Designing a minibinder against a glucoside-specific PTS component

How can a binder cover exposed methionine, isoleucine and phenylalanine side chains while also satisfying the carboxylates and histidines beside them? Nonpolar groups gain from being hidden from water, whereas polar groups need new partners when their water is displaced. This is the problem posed by a site on the PTS system glucoside-specific EIICBA component from Bacillota. All structures and binding outcomes here come from computation, and none has been measured.

Target sequence: MIDFFKKKKKLLLYSPVSGKCIDLEYVRDKIFSSKMMGNGIAFSFSEDTVCAPCNGKLTMIANTLHAFGIKAENGAEILVHIGLDTVNLNGNGFTKLAKEGDQVKKGDPIIKIDRKVMQKSDIDLTTPMIITNGSEYKFNIKNPRKDVTMGIDVVISFE

Starting binder sequence: ERERREELKEEFEEQLDEKREKLESAPPSYLWRLFIDFKDFTRSLLRSPSDDDDDDLEEFLMEQFREAKKIFQRRRREEEEEEEEEE

This is the structural model for those sequences.
């Protein structure tokens, strides 16, 4: 009987963008689509902000601002990689809205993109969200609605 | 053509060795960033234009990435075990 212990809330990952879900298998980067980085889901999106998918610690922002990592409350390490091959922009078109080490809440803005820069450089903005230590957890990828809203729609639920 | 492919593999391995060494030795707070850097660099090598190198070179590069992933995962487990013991 474990009534005496506080039940941990099941952790939910919310969409980091407002857009549409894309199965990882269709991402045009074989390292992501083969799930070598871990299991997860990807997104296309039409707005300019990428947000935290859950409460946690913002443990990493890439030097070129194209990716960030959050350590969630259950220990899961969530990578959000904004666009494909976007390291090659060397930070151009990305604006940091949060700092490494910040405690963040779901929906908090982390990175803003300049869509004109992305279009000019012919960037594929498909954005994987990966649980990099996901083999240590049971989670369900909710087959996404066609459309998702940043910080509102659940896309992954941990067991 | 086999010799040229082996020269390319050696060149790529040299470029990846420095990154792999950093992943093995860096402070834990840098592991994520270094792993992403390793991933992005490996991806850039996979995109190199060459139709006749797709099968063998791709397999080589994916194996290099797999090795880096093992280092990353091992070091992350070690960090978590240390945190649990400090409690």
């Amino acid at each position: 009987m474990i009534d005496f212990f506080k039940k941990k809330k099941k952790l939910l990952l919310y969409s980091p963008v407002s857009g549409k879900c894309i199965d990882l298998e269709y991402v045009r980067d074989k390292i992501f689509s083969s799930k070598m980085m871990g299991n997860g889901i990807a997104f296309s999106f039409s707005e300019d902000t990428v947000c935290a998918p859950c409460n946690g610690k913002l443990t990493m922002i890439a030097n070129t601002l194209h990716a960030f990592g959050i350590k969630a409350e259950n220990g899961a390490e969530i990578l959000v990689h904004i666009g494909l091959d976007t390291v090659n922009l060397n930070g151009n078109g990305f604006t940091k809205l949060a700092k490494e080490g910040d405690q963040v809440k779901k929906g908090d803005p982390i990175i803003k993109i300049d869509r004109k820069v992305m279009q000019k450089s012919d960037i594929d903005l498909t954005t994987p969200m990966i649980i990099t230590n996901g083999s240590e957890y049971k989670f369900n990828i909710k087959n996404p609605r066609k459309d998702v809203t940043m910080g509102i729609d659940v896309v992954i639920s941990f067991e | 053509e086999r010799e040229r492919r082996e020269e390319l593999k050696e060149e790529f391995e040299e470029q990846l060795d420095e990154k792999r060494e950093k992943l093995e030795s860096a402070p834990p707070s840098y592991l994520w960033r270094l792993f992403i850097d390793f991933k992005d660099f490996t991806r850039s090598l996979l995109r190199s234009p060459s139709d006749d190198d797709d099968d063998d070179l791709e397999e080589f590069l994916m194996e290099q990435f797999r090795e880096a992933k093992k280092i990353f995962q091992r070091r992350r487990r070690e960090e978590e075990e240390e945190e649990e013991e400090e409690e």

The binder has 87 residues and meets the target with its second and third helices. These face a nonpolar patch made of target Ile31, Phe32, Met36 and Met37, another around target Met60 and Leu79, and polar target residues including Asp29, His66, His81 and Asp85. Every mutation is in the binder, and each variant is built from and compared with the incumbent, the best design so far.

What does Trp32Thr, in the second helix, do to the starting design?

Prediction: It ranks far lower. The tryptophan lies against target Met60, Glu77, Leu79 and Thr132 and hydrogen-bonds to Glu77. Threonine is probably too small to cover that surface, with nothing else changed to compensate, but the variant cannot be placed reliably on the target.

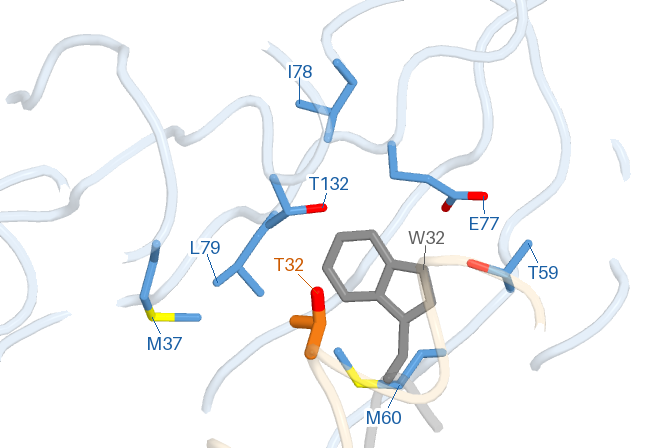
Trp32Thr, with the old side chain gray, the new one orange and target residues including Met60, Glu77 and Leu79 blue. The close-ups each come from a single predicted structure, whose polar contacts are dashed; a bond that most other predictions lack is treated as absent in the text.

How does Trp32Thr/Arg47Lys/Lys69Arg fare?

Prediction: Predicted affinity decreases sharply, and the binding arrangement is uncertain. In the incumbent, binder Arg47 forms a salt bridge with target Asp85, and binder Lys69 hydrogen-bonds to the backbone of target Met36. Both swaps keep the positive charge and apparently do not make up for the missing tryptophan.

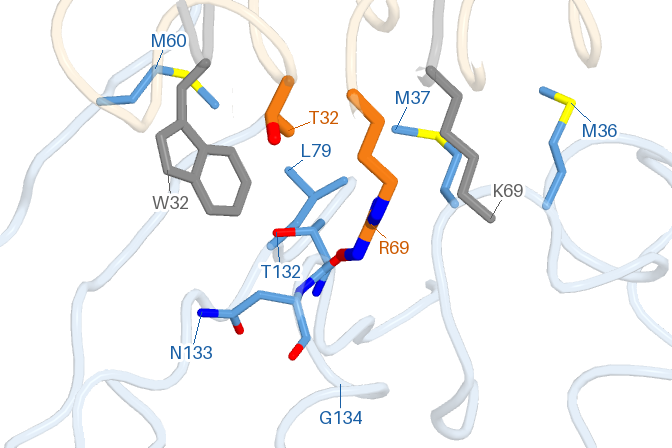
Trp32Thr and Lys69Arg with target Met36, Met60, Leu79 and Thr132.

What follows from Phe35Tyr/Leu46Lys/Met62His, spread over both helices?

Prediction: This is a much poorer predicted binder. Binder Phe35 touches target Met37, binder Leu46 touches target Ile31, and binder Met62 meets target Ile31 and Met36. All the replacements are more polar, which plausibly suits this greasy patch badly, though no dependable structure emerges and no single mutation can be blamed.

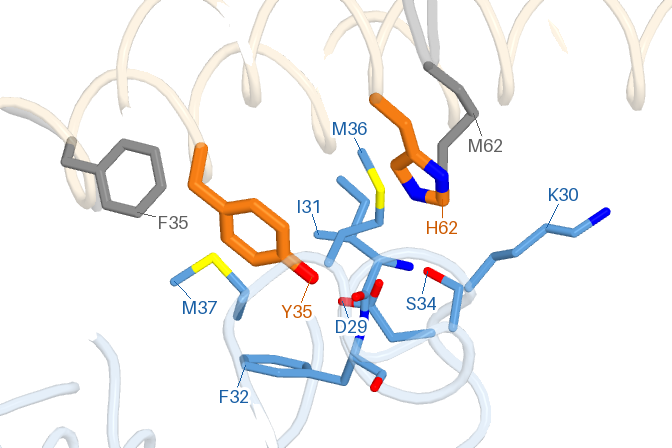
Met62His and Phe35Tyr, overlaid on the earlier design's pose, with target Ile31, Met36 and Met37.

Where does Asp40His/Arg47Lys/Met62Trp rank?

Prediction: It ranks far below the incumbent, without a trustworthy placement. Binder Asp40 hydrogen-bonds to target His66 and His81, an arrangement histidine may be unable to reproduce. Tryptophan might also crowd target Ile31 and Met36, but these effects cannot be separated.

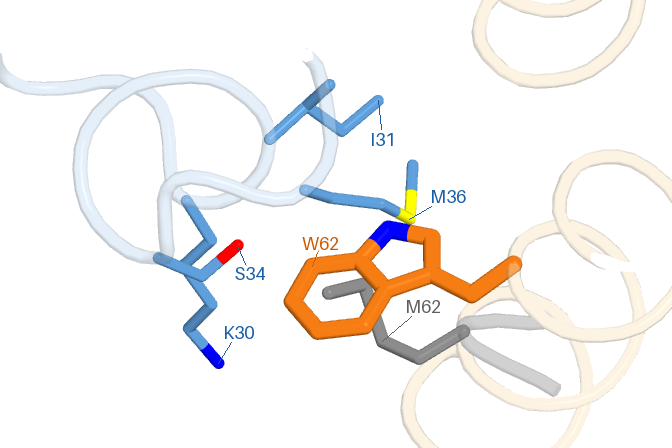
Met62Trp with target Lys30, Ile31 and Met36.

What is the effect of Arg33Leu/Arg47Asp/Arg66Ile?

Prediction: The combination is predicted to impair binding. Leucine touches target Ala62 and Asn63 but gives up arginine's salt bridge to target Glu100 and its hydrogen bonds to target Asn63 and the Ile61 backbone. Binder Ile66 still touches target Met36. Binder Asp47 faces target Asp85 with a like charge, a likely cost, and binder Asp40 loses its bond to target His81. New hydrogen bonds from the third helix to the target backbone appear insufficient to compensate.

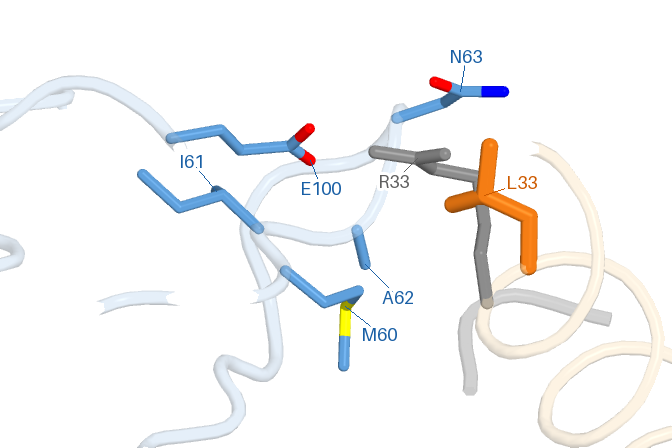
Arg33Leu with target Met60, Ala62, Asn63 and Glu100.

What happens with Lys39Ala alone, in the second helix?

Prediction: The variant comes out far behind. Lysine pairs its charge with target Asp29 and lays its carbon chain against target Ile31, Phe32 and Met37. Alanine reaches only Met37, and the contacts of binder Thr42 and Arg43 shift as well. This position seems to need a side chain large enough to serve both the nonpolar patch and its acidic edge.

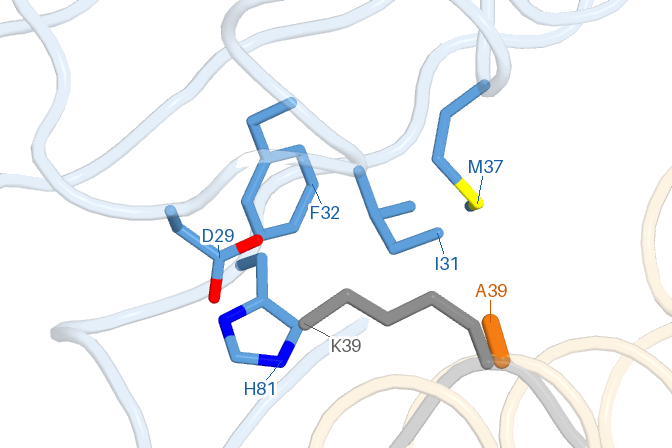
Lys39Ala with target Asp29, Ile31, Phe32 and Met37.

How does Phe35Asp/Arg47Met/Phe65Met compare?

Prediction: Predicted affinity decreases greatly. The modelled complex is too uncertain to read, so only the old contacts offer clues. Aspartate puts a charge where a ring meets target Met37, and binder Met47 cannot form a salt bridge with target Asp85. Binder position 65, facing target Ile31, Met36 and Met37, stays nonpolar. Each mutation's share is unknown.

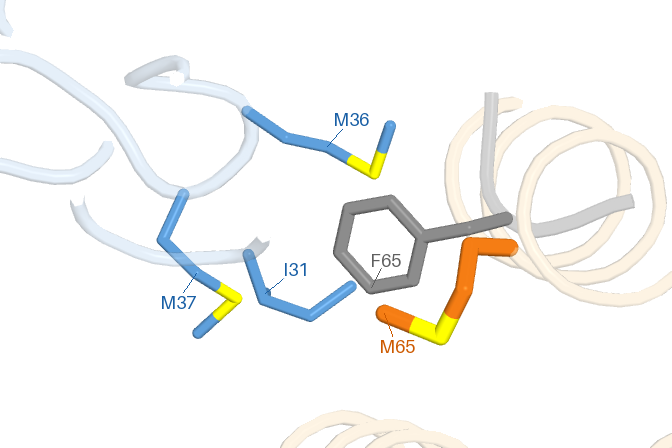
Phe65Met with target Ile31, Met36 and Met37.

What does Lys69Arg, in the third helix, do by itself?

Prediction: The ranking is essentially unchanged, and the incumbent stays. Arginine, like lysine, rests against target Met36 and hydrogen-bonds to its backbone, so either long, basic side chain appears adequate.

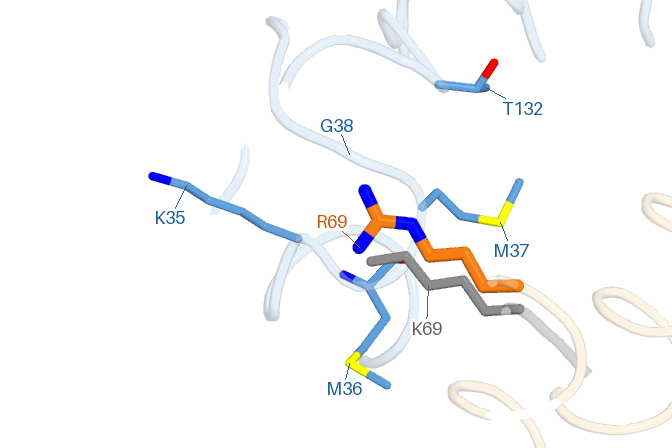
Lys69Arg with target Lys35, Met36 and Met37.

What comes of Lys39Tyr/Arg47Lys/Phe72Asn?

Prediction: It is a far poorer predicted binder, with no well-defined way of docking. The mutations remove the salt bridge to target Asp29, shorten a partner of target Asp85, and replace binder Phe72, which has no steady target contact. The contacts do not reveal which change matters.

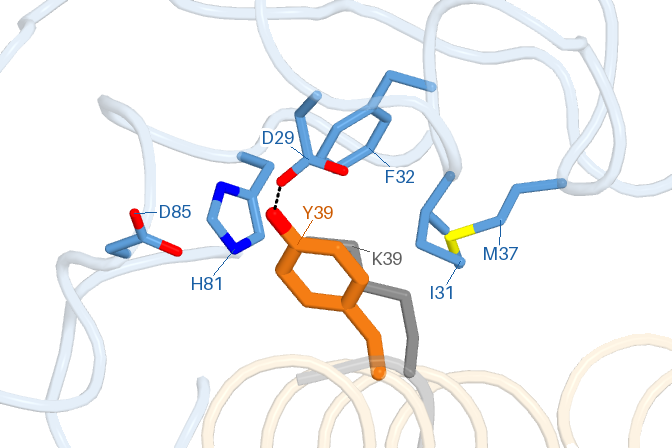
Lys39Tyr with target Asp29, Phe32, Met37 and His81.

How does the design respond to Arg33Pro/Leu46Ile/Glu58Lys?

Prediction: It falls far behind in the prediction. Proline keeps contact with target Met60 but none of arginine's polar bonds, and it may distort the second helix. Binder Ile46 still meets target Ile31, while the charge reversal at binder position 58 removes a salt bridge to target Lys30. Several of these changes could contribute.

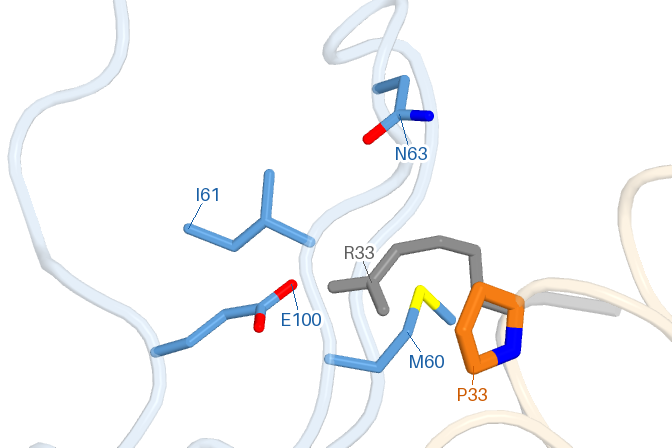
Arg33Pro with target Met60, Asn63 and Glu100.

Where does Arg33Leu/Arg66Phe/Glu80Arg stand?

Prediction: It ranks about level and is not carried forward. Binder Leu33 trades polar bonds for nonpolar contact with target Met60 and Ala62, and binder Phe66 remains against target Met36. Binder Arg80 replaces a like-charge approach to target Glu136 with salt bridges to target Glu77 and Glu136. Gains and losses may be cancelling.

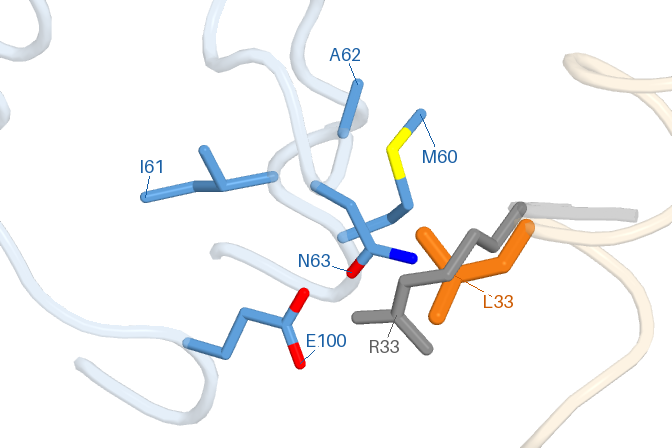
Arg33Leu with target Met60, Ala62 and Glu100.

What does Phe65Met, in the third helix, do by itself?

Prediction: It is predicted to improve binding, and the variant becomes the incumbent. Methionine keeps contact with target Ile31 and Met36 but not Met37, while binder Trp32 gains contact with target Gly69. A flexible chain may fit more comfortably than a rigid ring, though the contacts do not settle this. The earlier loss with Phe35Asp/Arg47Met/Phe65Met therefore probably stems from its other mutations.

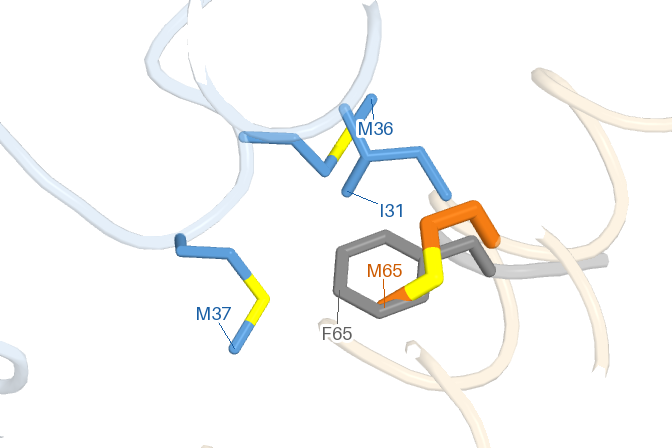
Phe65Met beside target Ile31, Met36 and Met37.

What about Glu1His, at the binder's amino terminus?

Prediction: Predicted affinity holds about steady, and the mutation is not kept. Neither side chain makes lasting contact with the target from this loop.

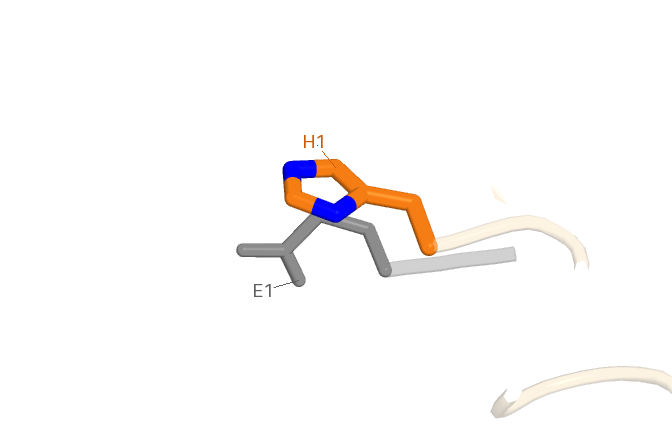
Glu1His, with no target residue near enough to draw.

How does Asp40Asn, in the second helix, fare?

Prediction: This variant ranks lower. Asparagine still touches target Val87 but loses the hydrogen bonds to target His66 and His81, and binder Trp32 loses contact with target Gly69 and Ile78. Because aspartate and asparagine are nearly the same size, the result suggests that the histidines prefer a charged acceptor to a neutral amide.

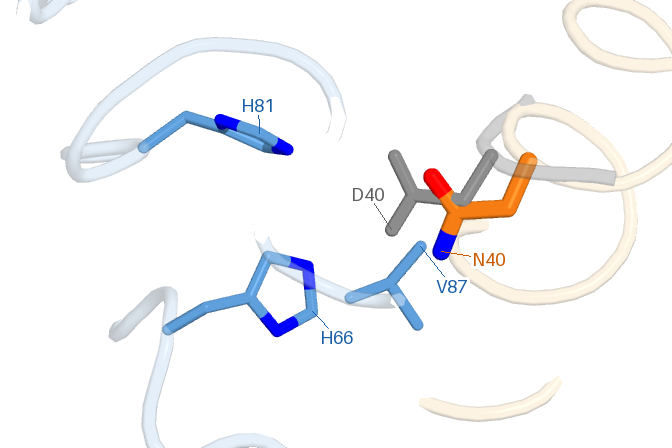
Asp40Asn with target His66, His81 and Val87.

What follows from Trp32Thr/Lys39Tyr/Arg43Ser, all in the second helix?

Prediction: Predicted affinity increases, and this variant, which retains Phe65Met, becomes the incumbent. Binder Tyr39 covers target Ile31, Phe32 and Met37 as lysine does, also reaches target His81, and hydrogen-bonds to target Asp29 in place of the salt bridge. Binder Ser43 gives up arginine's salt bridges to target Asp29 and Asp85 and its bond to the target Arg28 backbone, but hydrogen-bonds to Asp29. Binder Arg47 now pairs with both aspartates. Binder Thr32 only grazes target Met60, and binder Lys69 loses its backbone hydrogen bond to target Met36.

Trp32Thr and Lys39Tyr both appear in earlier variants that rank far lower, so context seems to matter. Perhaps the small serine makes room for tyrosine, and the reorganized center depends less on tryptophan, but no variant isolates the source of the gain.

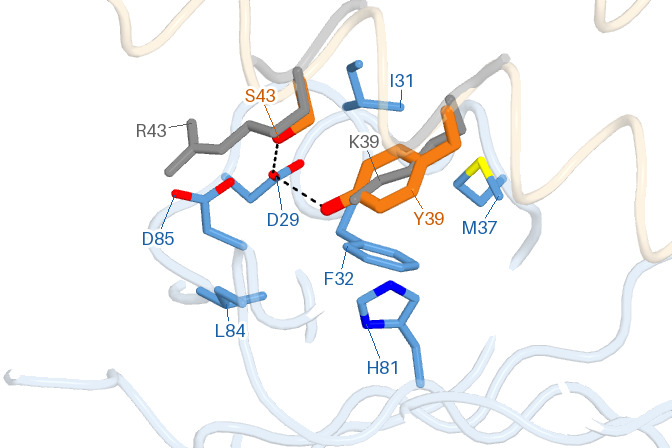
Lys39Tyr and Arg43Ser with target Asp29, Phe32, His81 and Asp85.

What is the effect of Arg33His, in the second helix?

Prediction: The variant comes out roughly even, so the incumbent stays. Histidine keeps contact with target Met60 and hydrogen-bonds to target Glu100, while arginine's salt bridge and bonds to target Ile61 and Asn63 disappear. Elsewhere, binder Lys69 regains its bond to target Met36 and binder Arg47 loses its bridge to target Asp29, changes that may balance.

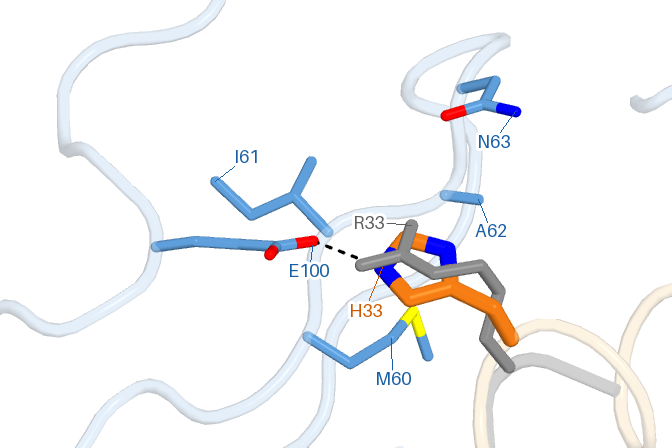
Arg33His with target Met60, Asn63 and Glu100.

The best design overall carries Trp32Thr/Lys39Tyr/Arg43Ser/Phe65Met. It is a better predicted binder than the start, and its interface is modelled with confidence.

Final binder sequence: ERERREELKEEFEEQLDEKREKLESAPPSYLTRLFIDFYDFTSSLLRSPSDDDDDDLEEFLMEQMREAKKIFQRRRREEEEEEEEEE

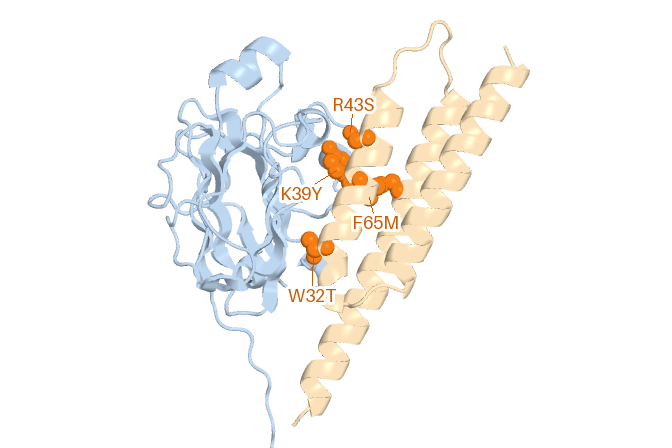
The final complex, with the target pale blue, the binder pale orange and side chains that differ from the start as orange spheres.

The predictions favor a second helix that serves the target's nonpolar and polar groups together. Binder position 39 calls for a large side chain with a polar tip, covering target Ile31, Phe32 and Met37 while bonding to target Asp29. Lysine does this, and tyrosine ranks higher in the company of binder Thr32 and Ser43. Without that combination, tryptophan is preferred to threonine at binder position 32. Binder Asp40 suits target His66 and His81, and binder Arg47 complements target Asp29 and Asp85, although it is never varied alone.

Around this center, the favored design keeps nonpolar side chains at binder positions 35, 46, 62 and 65 against target Ile31, Met36 and Met37, with methionine preferred to phenylalanine at 65. The binder's rim is more permissive, accepting arginine or histidine at 33 and lysine or arginine at 69. The predictions argue against shrinking binder position 39 to alanine or neutralizing position 40. Less directly, since these changes come only in combinations, they also disfavor polar groups against the nonpolar patch, proline in the second helix, and like charges opposite target Asp85 or Lys30.